The surface this binder covers lies at the N-terminal end of a PaaI-like acyl-coenzyme A thioesterase from Sphingomonadaceae. It takes in an opening strand, the short helix after it, and neighboring strands bearing both hydrophobic and charged side chains.

Target sequence: MTVTVGDPLLDDLLQKLMARPHIRDLFRFDLVGFEVGSVTLGLDHRPELGHAPGWFQGTVTTAIAECAAAMSGATTAPDKDSLTLQQTIHFVGAARGDRLIAEGRVIARGRTISTTAADVYVMRDGARHLCGTLTMTMNHRALQE

Starting binder, a 68-residue minibinder: SKNREPISIRVSQPDGKPLVIFPLQEMTEEEAIEEAKREFKKMKEAGKEGVDEAYEEVMKIIDEYFNN

Backbone model:
């Protein structure tokens, strides 16, 4: 267990993003860890998240990957409005278990364009299993007045 | 108390468990103490390691922030 003092602006940004209704109430993603350029999200299994006991539907895997990748990019541009332009996901393993972990990261940061990624793992029997990998292109633009 | 630099305390849990954040700039000292007591009680009841050391560290940071 590790205690750190965070940048309040970055922490405030992420807490506000995590408080959005689709994240807080619909999906119920939680924040596992973060630093500039890397956000990790978690999600406990619930029956409505998949077609069978213990399964996560591909749309849910996509949603947590998208959020982790996009938030990772947003942390490098906290004063900008960040938009997803394109994303691709590959479902590379069974998404069966008790918890998803999506590890987001920035691959490349240009002036206005970022390439980001997220790897999604499902936790099963105390071990993690890769089930999805996503890449994303983002645009970072100036906030309007 | 009102011109202090904003800080947040982050408590990272092992094994991909949720991060716990205390945004001190948005809390009174009493709120921060009570929230810390509540969150660390949950961690201790869940059998987490290093809870007492992390709690003491968090309470020290809270005290320094509000009383220095």

In the starting model, the binder's first strand paired with the target's, joining the backbones of S8, R10 and S12 to target G6, T4 and T2. Binder L19 lay against target L31, V32 and F34, while the binder's helices helped cover target M1, V3 and V5. Each variant made one substitution in the parent, the best design up to that point. All structures and binding outcomes here were computed, and none was measured.

I9A, in the binder's first strand, was strongly disfavored by the calculation. The isoleucine had only grazed target V3 and T4, yet the alanine variant had no reliably modelled complex. Such light contact does not explain the result, though a large, β-branched side chain may have been supporting the strand itself.

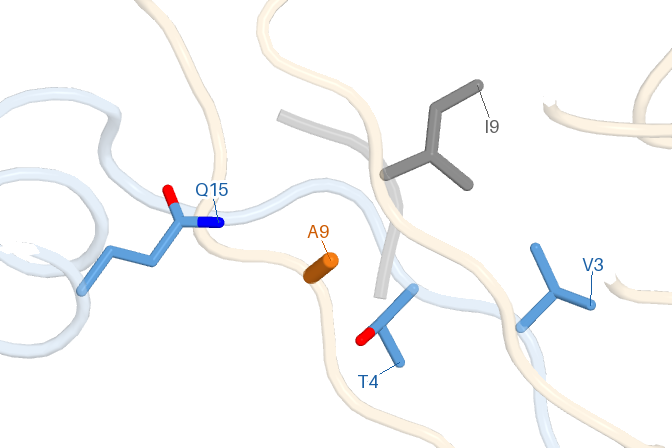
I9A overlaid on the parent's pose near target V3, T4 and Q15, with the old side chain gray, the new one orange and target residues blue. Only one of the repeated predictions is pictured each time, with dashes for its possible hydrogen bonds; only those that persist from model to model count as bonds in the text.

R10T, one position along, brought a large predicted loss. Besides its backbone bond to target T4, the arginine had rested against target G6 and F34 and formed a salt bridge with target D11. Threonine suits strands but is short and uncharged, which may be why no dependable binding arrangement emerged.

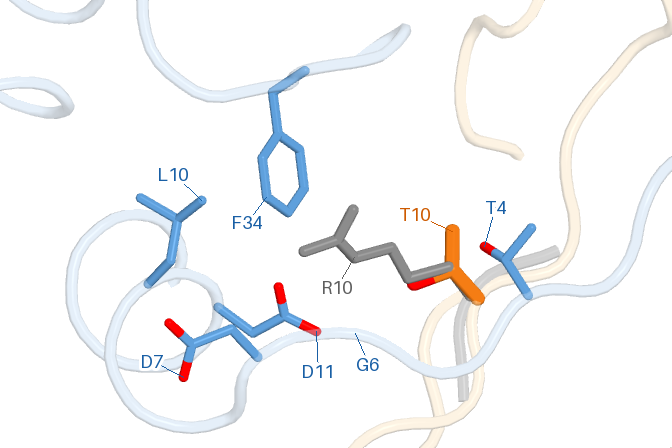
R10T overlaid on the parent's pose, with target T4, G6, D11 and F34.

K17R, in the loop after that strand, was predicted to boost binding. The lysine had just brushed target V32 and R99, whereas the arginine made a salt bridge with target D44 and lay against target R99. Arginine's flat guanidinium group can stack on another despite their shared charge, so it may suit this mixed patch. This variant became the parent.

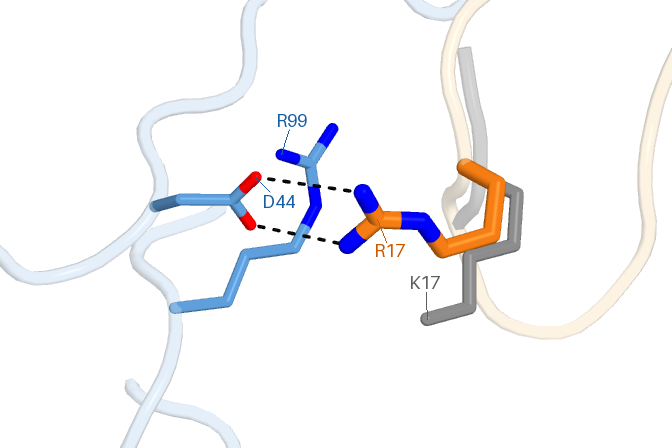
K17R with target D44 and R99.

E26R, in another binder loop, came out far behind in the prediction. It replaced a like-charge pairing with target D12 by a salt bridge, but also pressed a positive charge against target K16. Elsewhere, binder R10 and I21 gained contact with target D11, and binder Q25 bonded to the backbone of target P8. Meanwhile binder R10 lost a hydrogen bond to the backbone of target F34, and binder G16 and R17 lost their bond and packing with target R99. The new bridge apparently did not repay these disturbances.

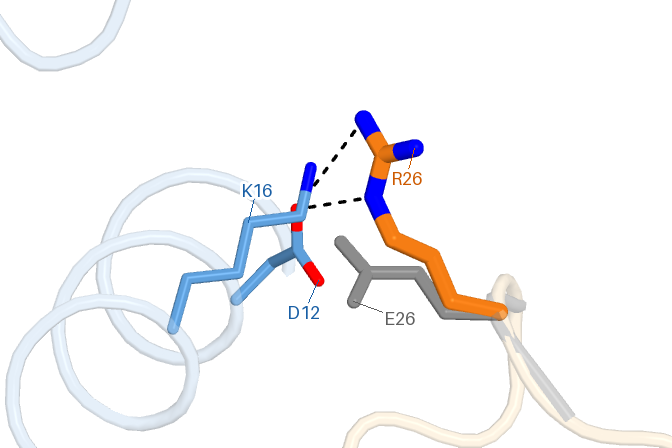
E26R with target D12 and K16, the parent overlaid on the variant's pose.

R17Y was predicted to diminish binding sharply. Tyrosine gave up the bridge to target D44 and only skimmed target V32 and R99, although binder P14 picked up a contact with target M1. A neutral ring seems a poor substitute for a charge that reaches the aspartate.

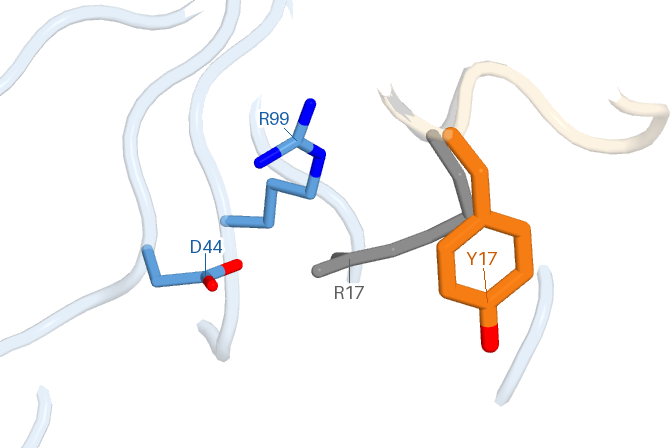
R17Y with target D44 and R99.

E49Q, in the loop between the binder's helices, produced a steep predicted loss. The glutamate had made only glancing contact with target M1, and the glutamine variant could not be placed on the target with confidence. The contacts offer no explanation.

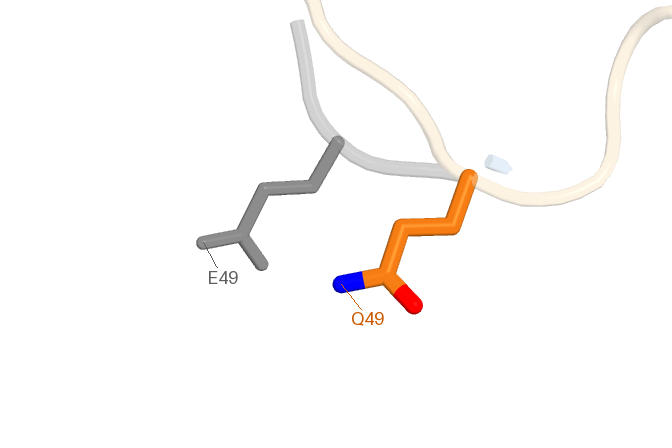
E49Q overlaid on the parent's pose, with no target residue close enough to show.

E49A left predicted binding essentially unchanged, and the parent was retained. Alanine brushed target M1 much as glutamate had. Since the whole carboxylate could go, loss of charge alone is unlikely to account for the glutamine result.

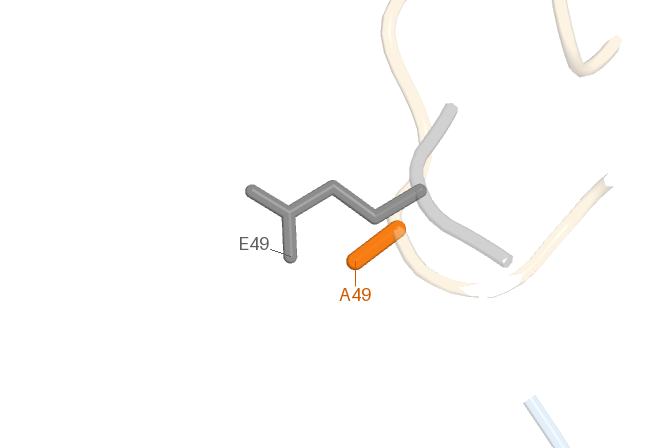
E49A, with no target residue close enough to show.

I7L, just before the binder's first strand, was favored by the calculation. Both side chains sat against target V5, so the contacts do not reveal the reason. Leucine branches farther from the backbone and may fit this hydrophobic spot more comfortably. It was carried forward alongside R17 in the new parent.

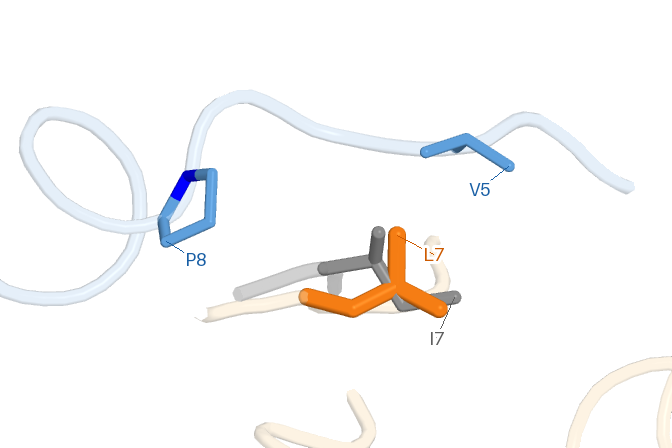
I7L with target V5 and P8.

S8R, at the start of that strand, was heavily disfavored in the prediction. The serine had paired its backbone with target G6 while nestling against target D11 and hydrogen bonding to it. Arginine might seem a natural partner for aspartate, but the variant yielded no trustworthy complex. There is probably too little room for it here.

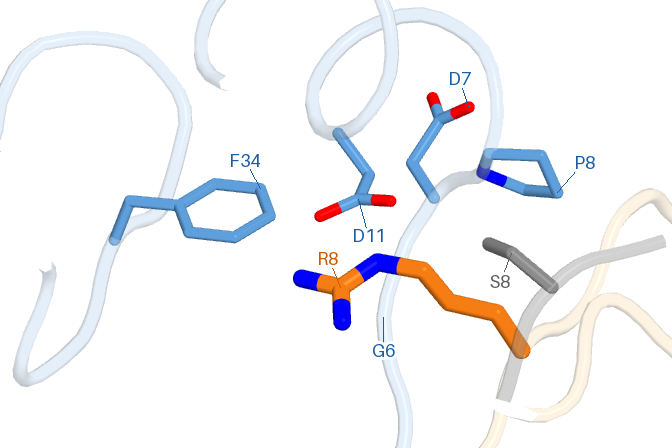
S8R with target G6, D7, P8, D11 and F34.

E26R, now made in the parent carrying L7, again gave a large predicted loss. The arginine bridged to target D12 and crowded target K16, and the same new contacts with target D11 and P8 appeared. Binder G16 and R17 again lost their interactions with target R99, and binder L19 no longer packed against target L31. The recurrence suggests that this substitution pulls the binder out of its seat.

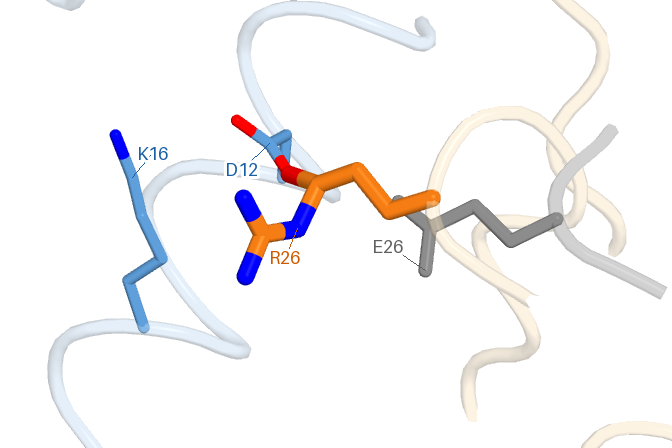
E26R with target D12 and K16.

E26K came out behind in the prediction, though by less than arginine had. Lysine also traded repulsion from target D12 for a salt bridge and came near target K16, but without the wider changes in contacts. With both basic residues faring worse than glutamate, target K16 may matter more to this position than target D12.

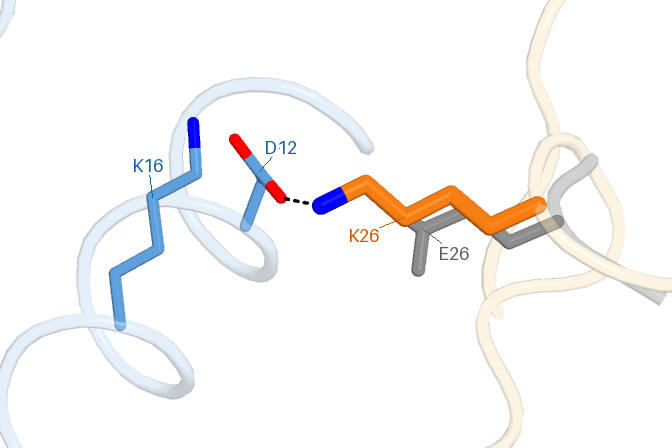
E26K with target D12 and K16.

G50V, in the loop between the helices, was predicted to weaken binding greatly. The glycine had lain at the fringe of target M1, and with valine no convincing complex was found. Glycine permits backbone angles that valine resists, so the cause may be a distorted turn within the binder.

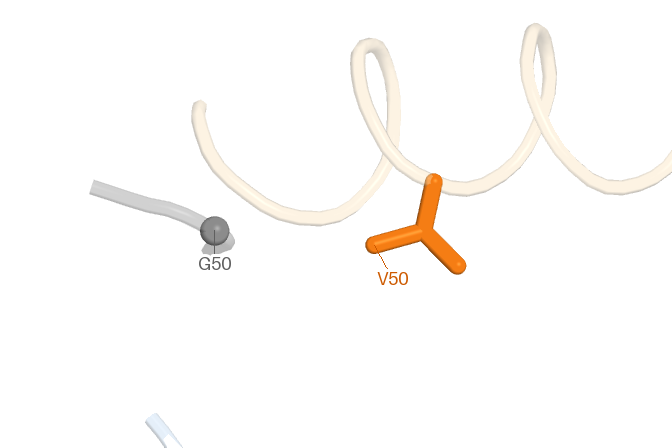
G50V overlaid on the parent's pose, with no target residue close enough to show.

R10K fell far behind the parent in the calculation. Lysine preserved the charge that had paired with target D11, yet its placement on the target was uncertain, as threonine's had been. Together they suggest that the site needs arginine's reach and broad, hydrogen-bonding tip to engage target D11, G6 and F34 at once.

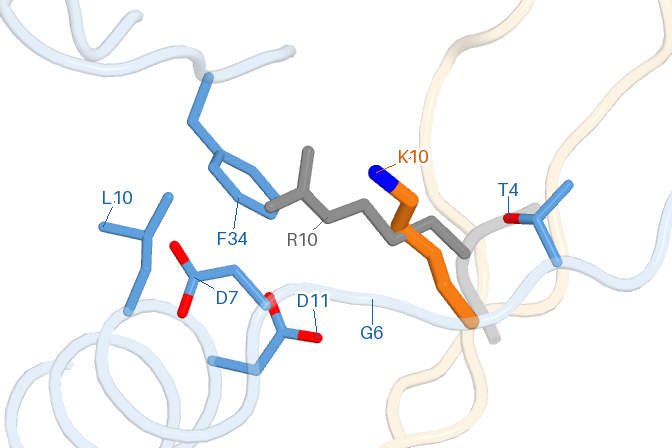
R10K with target T4, G6, D11 and F34.

I21Y, in the binder's second strand, led to a predicted loss. Isoleucine had fitted against target Q15 and F34, while tyrosine leaned on target D11 instead. Binder S8 lost its packing against that aspartate, and binder E26 was no longer close to target D12. The ring seems too bulky for the original niche.

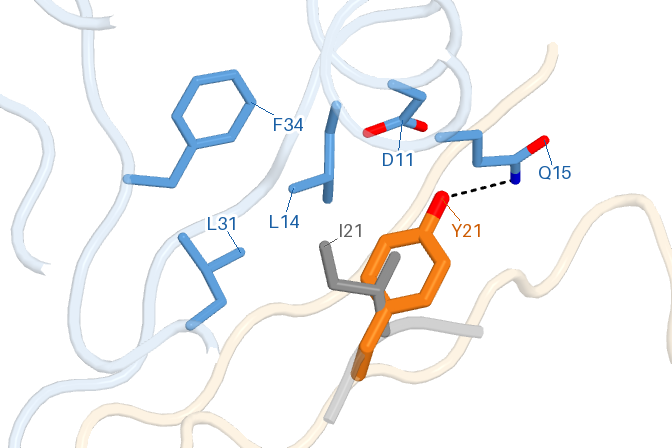
I21Y with target D11, Q15 and F34.

V11L, in the binder's first strand, was disfavored by the calculation. Leucine still met target M1, and binder Q25 gained contact with target P8, but binder V51 lost its hold on target M1. The larger side chain may have disturbed the shared pocket around the methionine.

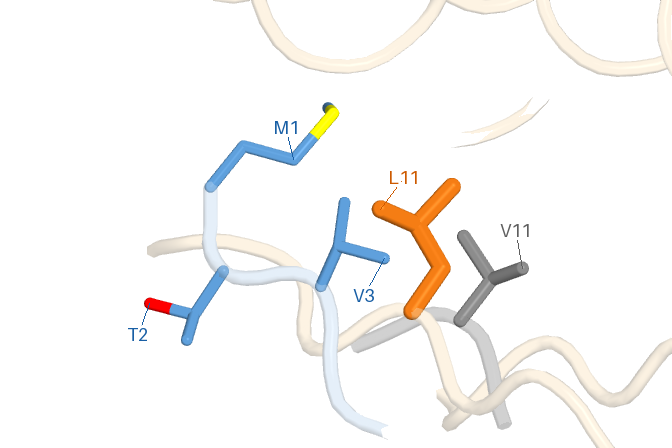
V11L with target M1, T2 and V3.

V11H caused a large predicted drop in binding. Valine had offered target M1 a compact nonpolar surface, and with histidine the model settled on no reliable arrangement. Considered alongside leucine, this suggests that extra bulk is costly here, and polar bulk more so.

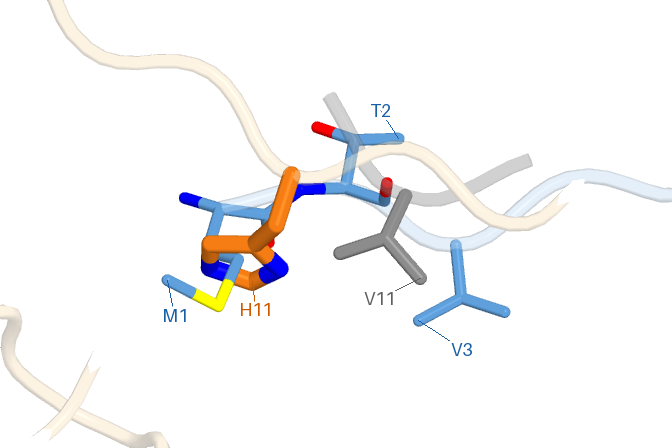
V11H overlaid on the parent's pose, with target M1, T2 and V3.

V51I, in the binder's second helix, was predicted to diminish binding. Valine had sat snugly against target M1, but isoleucine kept only a faint contact despite being larger. Its extra carbon may have nudged the helix away from the methionine.

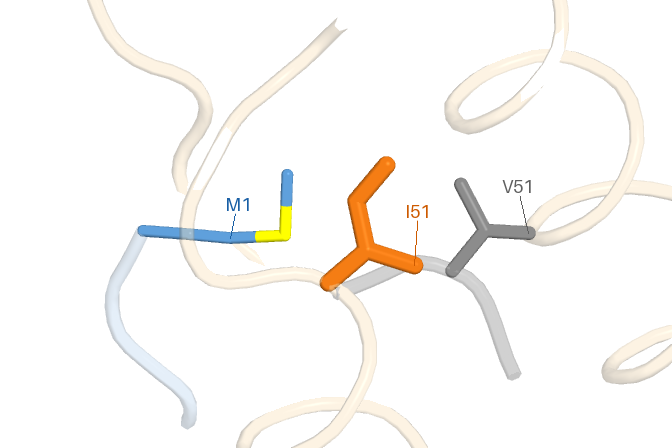
V51I with target M1.

The best design overall carried K17R and I7L. It came out far ahead of the starting binder in the prediction, with a confidently modelled interface.

Final binder: SKNREPLSIRVSQPDGRPLVIFPLQEMTEEEAIEEAKREFKKMKEAGKEGVDEAYEEVMKIIDEYFNN

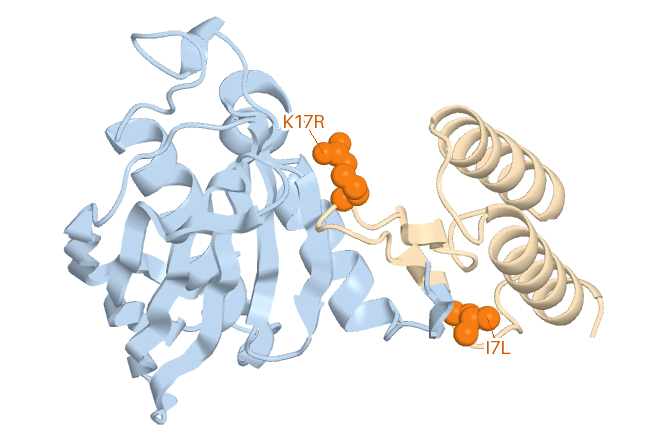
The final complex, with the target pale blue, the binder pale orange and the substituted side chains L7 and R17 as orange spheres.

Against this target, the predictions favor a binder strand paired with the backbones of target T2, T4 and G6. Along it they prefer a small hydrogen-bonding serine at binder position 8 and arginine at 10, both engaging target D11, with isoleucine kept between them. Leucine at binder position 7 suits target V5, and compact valines at 11 and 51 suit target M1. On the neighboring strands, the preferred model keeps binder L19 and I21 against target F34, with arginine at binder position 17 reaching target D44 and R99.

The calculations argue against larger side chains at binder positions 8, 11, 21 and 51, and against even lysine in place of R10. They also disfavor a positive charge at binder position 26, where a salt bridge to target D12 comes with target K16 next door. In the loop between the binder's helices they favor keeping G50, and position 49 tolerated alanine but not glutamine, for reasons the interface does not show.